The target was the Streptomyces killer toxin-like beta/gamma crystallin domain-containing protein from Spongiactinospora rosea.

Target sequence: MGAAAAALTVLVAMPATPAHATNAVKCPSWVYSEYLEFHNDYRVCFANGGALSVAIYGVHTVWSGNNRVRYAFQRNIGSPVEWGQIDRKNGVAYHQPRIHKITAIQVW

Starting minibinder sequence: SVLELFSNYMMEKIKKAKNSEEAIAVLQPYILIYRRFVRIYKYYKKLEEELGEPLDKELEKKLEKILEDMQKKIEEALEEIRKQ

The two are predicted to dock like this:
Amino acid sequence: MGAAAAALTVLVAMPATPAHATNAVKCPSWVYSEYLEFHNDYRVCFANGGALSVAIYGVHTVWSGNNRVRYAFQRNIGSPVEWGQIDRKNGVAYHQPRIHKITAIQVW
Amino acid sequence: SVLELFSNYMMEKIKKAKNSEEAIAVLQPYILIYRRFVRIYKYYKKLEEELGEPLDKELEKKLEKILEDMQKKIEEALEEIRKQ
């Protein structure tokens, strides 16, 4: 039973991005962290001010953490791009029905 | 407990809030307290890891229960805000 190494491998797979750009980070075990969080069937977390092109599907909740954020999104497949924004730390935005795709984020 | 009293008062204020901005402002102190408990729990787990053994399993369970309850309350508050 040498399966212990597989769990370690999964935890460290994410590559680093430049410090002046927004980058994905491992989400803390408890939600509503200091990071920017996008909640869908999973949870995706981001750190550092800047911008990043992304492809995040099915988001129903955005949590700003210690940031202010703008995010470009499409409500449905083929929809025009719209911008959501949270201008405060510890802010929340809801999307019901879930948005199809977030395509870009800006963090400050 | 003090946390239960605070959360009951918080929920009353959220239900009476004039708009979502006011309601979220009522919730934010509770979120800050929650984050402090998360930091305490992370520190406990770091000490446990450094020592190579659990320090106090009953305290660990109590901290986890507090965090679960507070997270559930935050989710309840956010749902109440969403209904408005």

Nothing was measured in the laboratory: every structure and every effect described here is a computational prediction.

For the L67N mutant, the predicted strength of binding shrank relative to the starting design, which remained the baseline. L67, in helix 3 of the binder, had rested against W30 in a target loop, whereas the mutant could not be placed reliably on the target. Asparagine is close to leucine in size, so its polar amide was probably the poorer partner for the tryptophan ring.

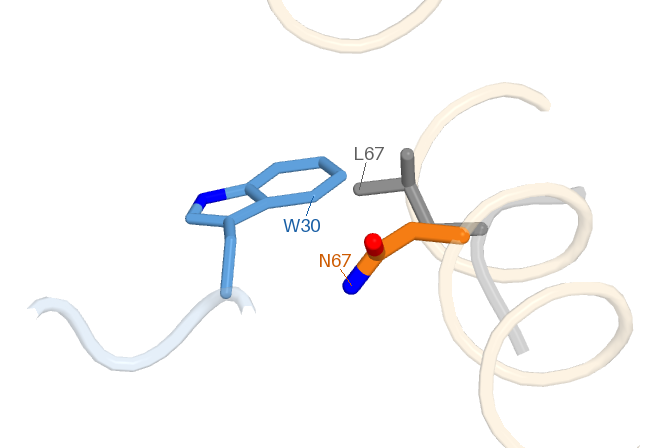
Binder substitution L67N beside target W30, with the old side chain in gray, the new one in orange and the target in blue. In every panel, a dashed line is a polar contact in that particular model; some don't hold up in repeat predictions, and the text doesn't count them.

Introducing Y34F+E68W+E75W into the binder decreased its predicted affinity, and the set was discarded. In the baseline, Y34 in helix 2 hydrogen-bonded to the backbone of target V31, while E68 and E75 in helix 3 lay against target W30 and Y32, respectively. The mutant had no well-defined binding mode. Loss of the tyrosine hydroxyl or crowding by the new tryptophans could have been responsible, but their effects were not separated.

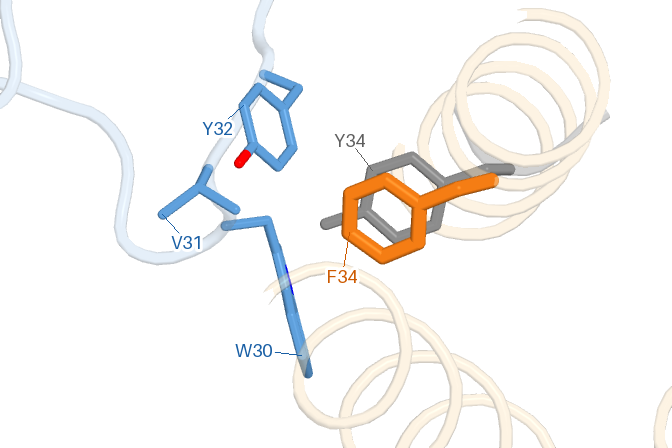
Binder substitution Y34F with target W30, V31 and Y32.

The Q28E+I81L+R82E mutant was set against the baseline, and its predicted binding was found to be far superior. Q28 in helix 2 had hydrogen-bonded to target R88 and touched target N90. The negatively charged E28 instead formed a salt bridge with R88, lay against target G91 and V92, and hydrogen-bonded to the V92 backbone. In helix 3, L81 reached target Y94, where I81 had made no lasting contact, and position 82 moved from Y94 to target Q96.

Elsewhere, binder I31, L32 and Y34 gained packing against target Y32, N90 and V31, respectively. The hydrogen bonds from binder Y34 to target V31 and from binder R35 to target N66 were lost, as was the contact of binder E68 with target W30. Charge pairing and added nonpolar contact were both plausible sources of the gain, although no single substitution could be credited. All three entered the baseline.

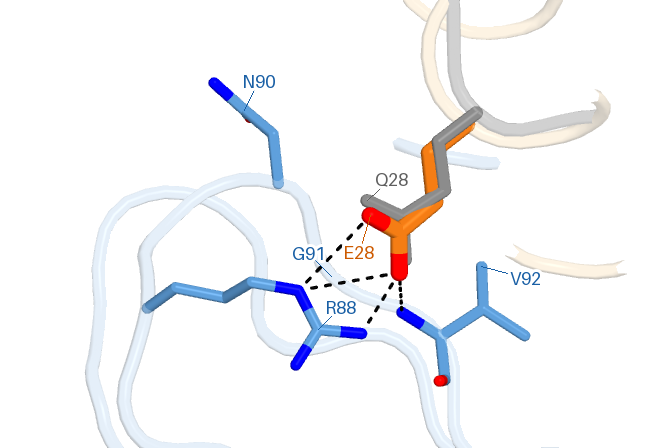
Binder substitution Q28E with target R88, N90, G91 and V92, the old binder superimposed on the new pose.

For the L67V mutant, the computed strength of binding grew, and the substitution was carried forward. Valine kept the contact that leucine had made with target W30. In addition, binder E68 returned to W30, and binder Y34 recovered its hydrogen bond to the backbone of target V31. A shorter side chain that was still nonpolar, unlike asparagine, may have let this target loop settle more closely against the binder.

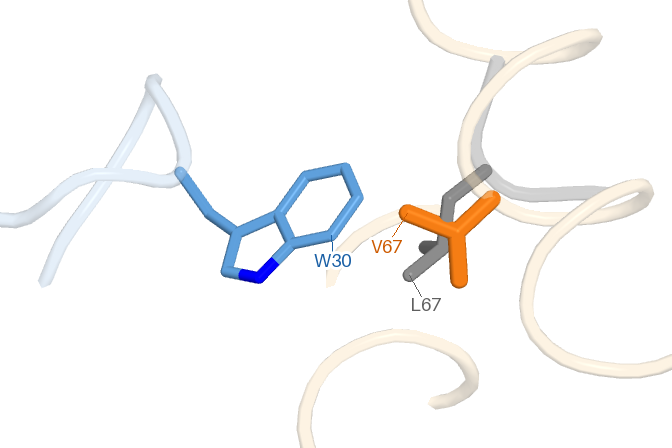
Binder substitution L67V beside target W30.

Introducing Y34I greatly decreased the predicted affinity, and the baseline was retained. Binder Y34 had combined its hydrogen bond to the target V31 backbone with packing against target V31 and Y32. With isoleucine, no dependable model of the complex emerged. This short, branched side chain has neither a ring nor a hydroxyl, so it presumably could not fill either role.

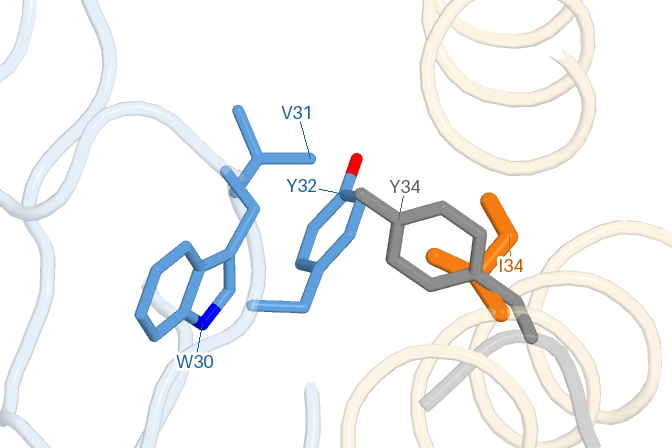
Binder substitution Y34I with target W30, V31 and Y32.

Compared with the baseline, the L81Y mutant was far inferior in predicted binding and was dropped. Binder L81 had leaned on Y94 in a target strand. Although aromatic rings can stack favorably, the larger and more polar tyrosine may not have fitted the space that leucine occupied. The placement of the mutant was too uncertain to confirm this.

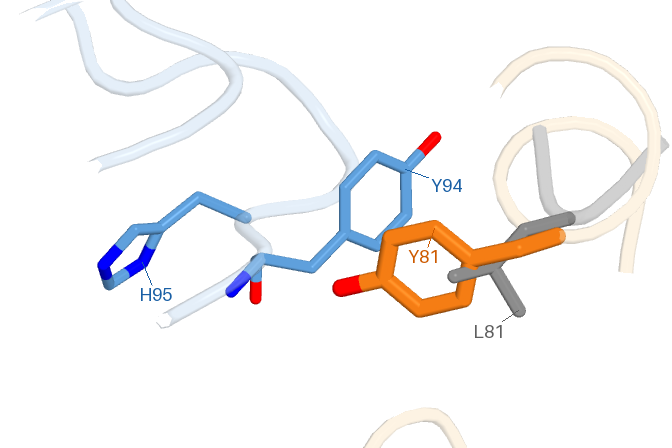
Binder substitution L81Y with target Y94 and H95, the mutant superimposed on the earlier design's pose.

For the Y34V+R35T+L81I mutant, the predicted strength of binding shrank sharply, and none of the substitutions was kept. Besides replacing Y34 and L81, the set removed binder R35, which had hydrogen-bonded to target N90 and the target Y32 backbone while lying against Y32 and W63. No reliable complex was obtained. Valine and threonine probably lacked the reach of the original helix 2 residues, but the loss could not be assigned to one position.

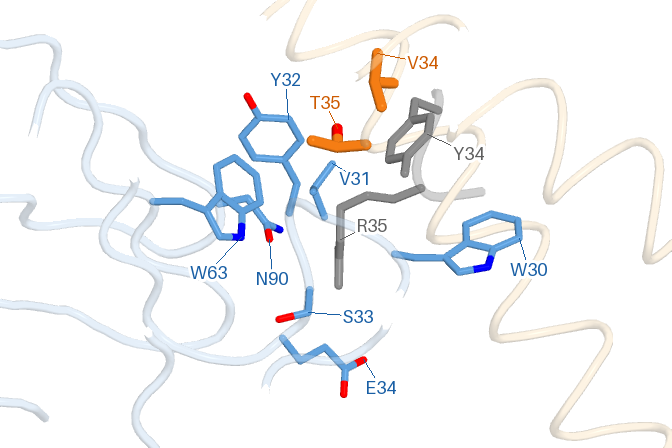
Binder substitutions R35T and Y34V with target W30 to E34, W63 and N90.

Introducing L32T+E68Y+Q71I increased the predicted affinity, and this mutant became the baseline. In helix 3, Y68 preserved the contact of E68 with target W30, and I71 touched both W30 and V31 of the target, where Q71 had touched only V31. In helix 2, T32 merely grazed target N90, against which L32 had packed, and binder I24 gained a contact with target Y94. A more hydrophobic surface around W30 was a reasonable explanation, although the substitutions were not made separately.

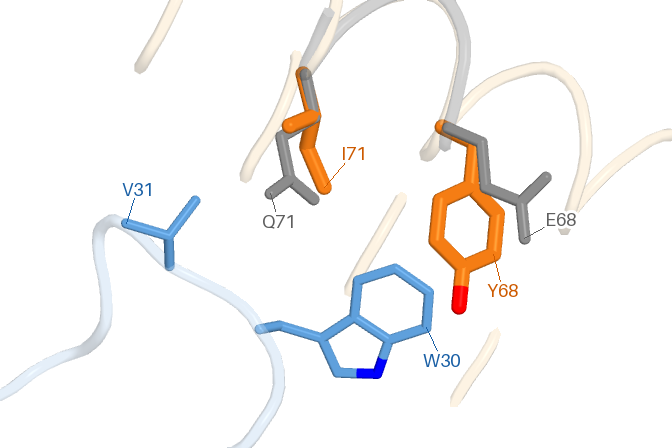
Binder substitutions Q71I and E68Y with target W30 and V31.

When the E28G mutant was set against the baseline, its predicted binding proved far inferior, so E28 was retained. Glycine made no persistent contact with the target, giving up the salt bridge to R88, the packing against G91 and V92, and the hydrogen bond to the V92 backbone. Binder I24 also lost target Y94. This single substitution pointed to E28 as an anchor, although glycine may additionally have loosened helix 2.

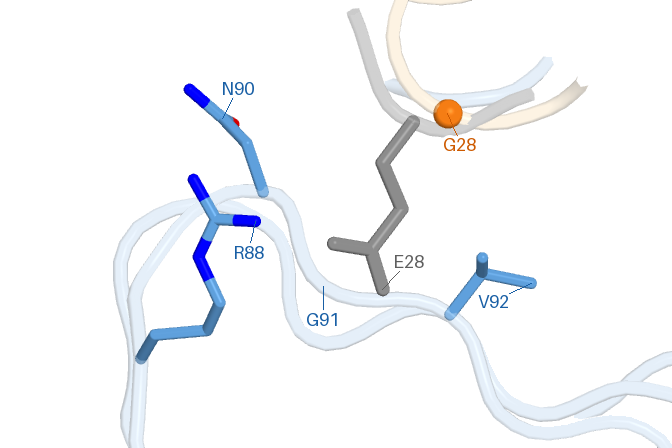
Binder substitution E28G with target R88, N90, G91 and V92.

For the Y34R mutant, the modelled strength of binding fell steeply, and the baseline stood. Arginine hydrogen-bonded to the backbone of target V31 and Y32 but did not pack against them as tyrosine had. Binder E75 gained a contact with target Y32, while I24 lost target Y94 and E28 lost both target G91 and its hydrogen bond to target V92. Hydrogen bonding at position 34 thus appeared insufficient without the packing of the ring.

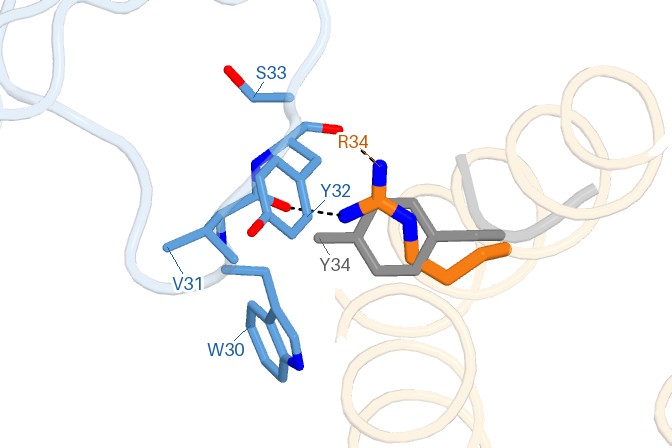
Binder substitution Y34R with target W30, V31, Y32 and S33, the old binder superimposed on the new pose.

Introducing Y68L left the predicted affinity essentially unchanged, and Y68 stayed in the baseline. Leucine lay against target W30 just as tyrosine had. This contact apparently needed neither an aromatic ring nor a hydroxyl, since a medium-sized aliphatic side chain served about as well.

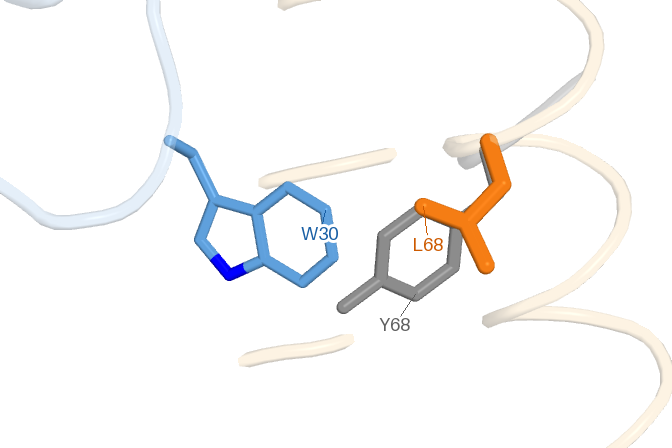
Binder substitution Y68L beside target W30.

Against the baseline, the S20K+E28S+E82W mutant showed far inferior predicted binding and was rejected. Binder S20 in helix 2 had only brushed target Y94, E28 had paired with target R88, and the backbone of E82 had hydrogen-bonded to target Y94 and Q96. The contacts of the mutant could not be established. Serine cannot form the salt bridge, so the result agreed with E28G, but the other substitutions may also have contributed.

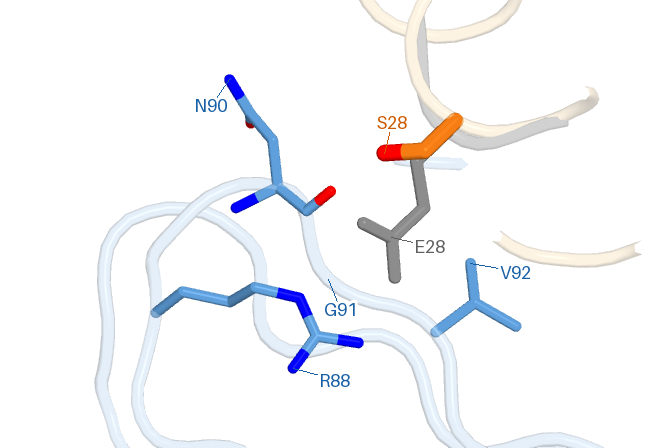
Binder substitution E28S with target R88, N90, G91 and V92, the mutant superimposed on the earlier design's pose.

For the I31P+L81V+E82L mutant, the expected strength of binding shrank greatly, and the set was not adopted. Binder I31 had sat against target Y32 and W63, with L81 and E82 engaging the region of target Y94. The mutant found no convincing position on the target. Proline lacks a backbone amide hydrogen and may have distorted helix 2, while valine may have been too short to reach Y94.

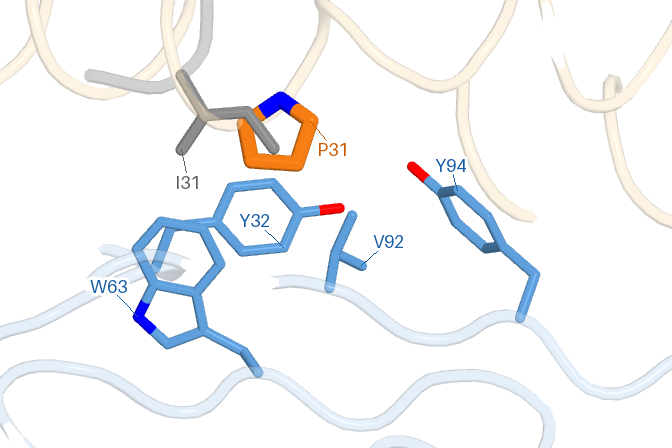
Binder substitution I31P with target Y32, W63, V92 and Y94.

Introducing Y34R+L78M+E82K strongly decreased the computed affinity, leaving the baseline in place. R34 hydrogen-bonded to the backbone of target Y32 but lacked the tyrosine's packing and its bond to target V31. In helix 3, M78 touched target Y32, W63 and V92 instead of Y94, and K82 rested on Y94 without the former backbone hydrogen bonds.

Binder E28, R35 and E75 gained contacts with target N90, E34 and V31, respectively, but binder I24 and E28 suffered the same losses as with Y34R alone. That substitution could have accounted for the decline, so the effects of the other two remained unresolved.

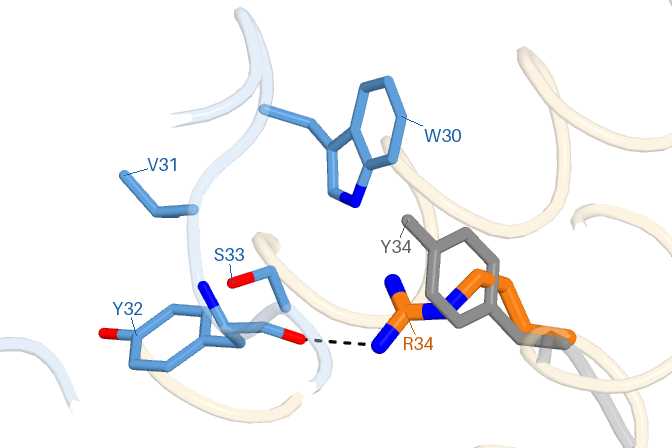
Binder substitution Y34R with target W30 to S33, the old binder overlaid on the new pose.

The D69E mutant was compared with the baseline, and its predicted binding was practically indistinguishable. Neither side chain at this helix 3 position was in regular contact with the target, so lengthening it while keeping its charge presumably changed little at the interface. D69 was retained.

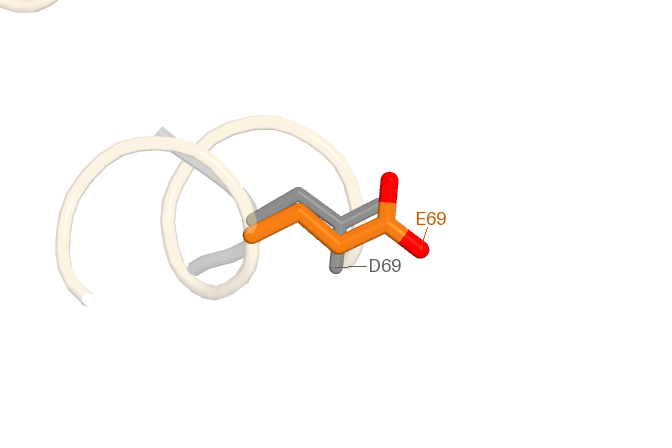
Binder substitution D69E, with no target residue near enough to be drawn.

For the Y41F mutant, the predicted strength of binding persisted at about the same level. Both rings at this helix 2 position lay against target W30, which suggested that the hydroxyl added little to the contact. The baseline kept Y41.

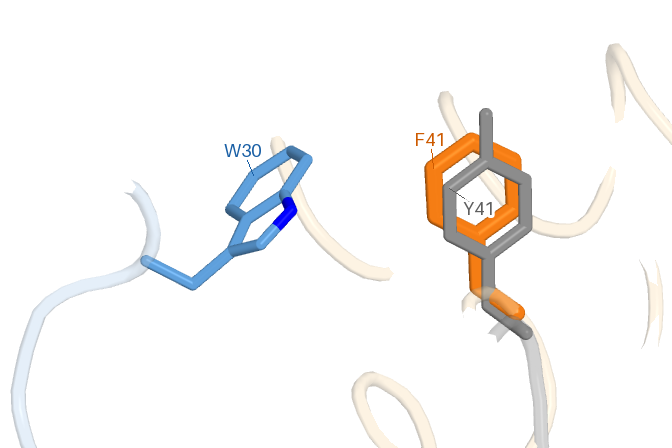
Binder substitution Y41F beside target W30.

Introducing I24A+I31P+E82R greatly decreased the predicted affinity, and the mutant was set aside. A24 kept target Y94 but lost target V92, while P31 still touched target Y32 and W63. R82 lay against target Q96 without the earlier backbone hydrogen bonds and brought its positive charge near target R98. Binder L27 gained target Y94, but I71 lost target W30, and E28 lost target G91 and its hydrogen bond to target V92. Reduced packing, helix strain and charge repulsion were all possible causes.

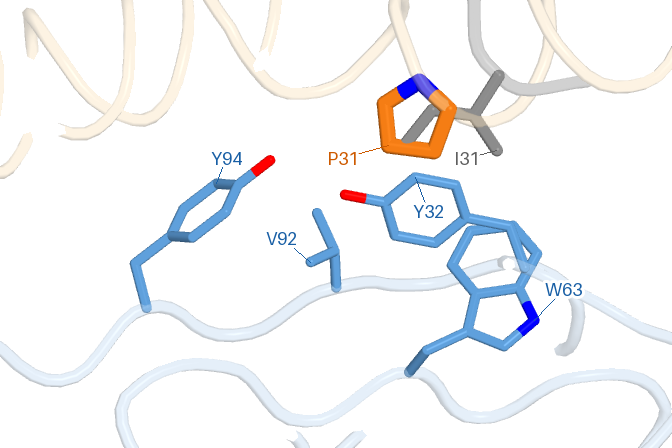
Binder substitution I31P shown with target Y32, W63, V92 and Y94.

Set against the baseline, the V67K mutant was inferior in predicted binding and was not kept. Lysine still touched target W30, but binder Y68 and I71 no longer did. I71 gained target Y32, and binder I24 lost target Y94. The long, charged side chain probably disturbed the nonpolar cluster around W30, consistent with valine having outperformed leucine and with asparagine having fared poorly.

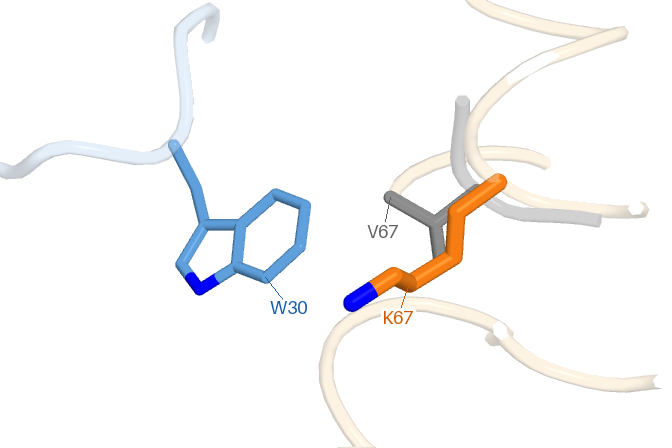
Binder substitution V67K beside target W30.

For the S20A+V38I+E82D mutant, the predicted strength of binding shrank, and the baseline was unchanged. A20 gave up the marginal contact of serine with target Y94, while I38 in helix 2 met target W30 as valine had. D82 touched and hydrogen-bonded to Y94, replacing the backbone bonds of E82 to target Y94 and Q96, and binder I24 lost Y94. These modest rearrangements did not single out a cause.

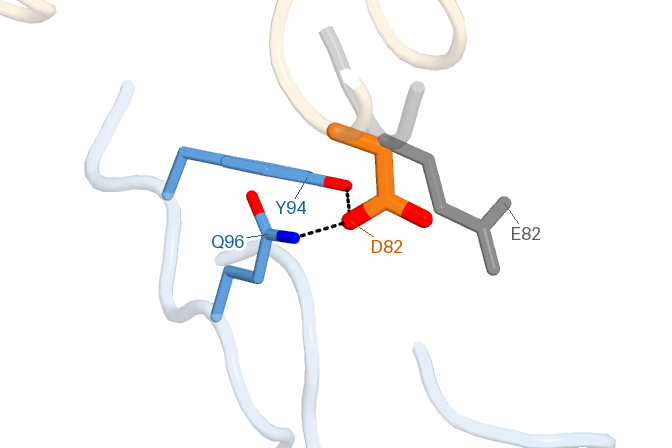
Binder substitution E82D with target Y94 and Q96.

The best design overall carried Q28E+L32T+L67V+E68Y+Q71I+I81L+R82E. Its predicted binding was far stronger than that of the starting design, and its interface was modelled with confidence.

Final minibinder sequence: SVLELFSNYMMEKIKKAKNSEEAIAVLEPYITIYRRFVRIYKYYKKLEEELGEPLDKELEKKLEKIVYDMIKKIEEALEELEKQ

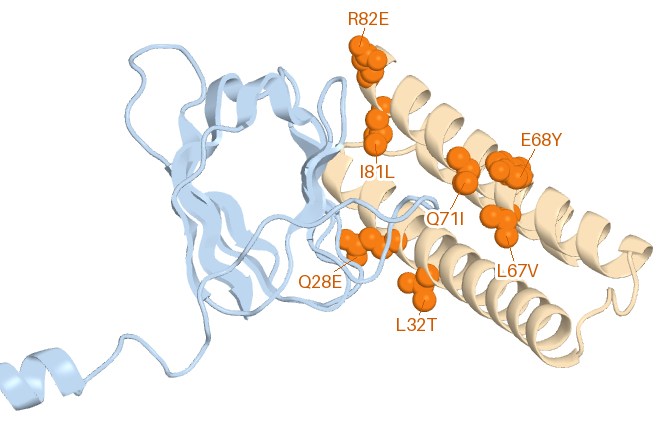
The whole final complex, with the target in pale blue, the binder in pale orange and the side chains that differ from the start as orange spheres.

Taken together, the predictions favored two anchors on binder helix 2: a glutamate at position 28, paired with target R88 and the V92 backbone, and a tyrosine at position 34, packed against target V31 and Y32 and bonded to the V31 backbone. Nearby, binder I31 and R35 covered target W63, and R35 hydrogen-bonded to target N66, N90 and the Y32 backbone, although these two positions were varied only in combinations.

Around target W30, the predictions favored a largely nonpolar cluster at binder positions 38, 41, 67, 68 and 71. Valine was the best residue tried at 67, tyrosine or phenylalanine served at 41, and tyrosine or leucine served at 68. Target Y94 was met by the aliphatic binder residues I24, L78 and L81 and by the backbone of E82.

The modelled results argued against removing the carboxylate at binder position 28, replacing the tyrosine at 34, placing a polar or charged residue at 67, or enlarging 81 to tyrosine. Less certainly, because they appeared only alongside other substitutions, proline within helix 2 and a positive charge near target R98 were also features to avoid.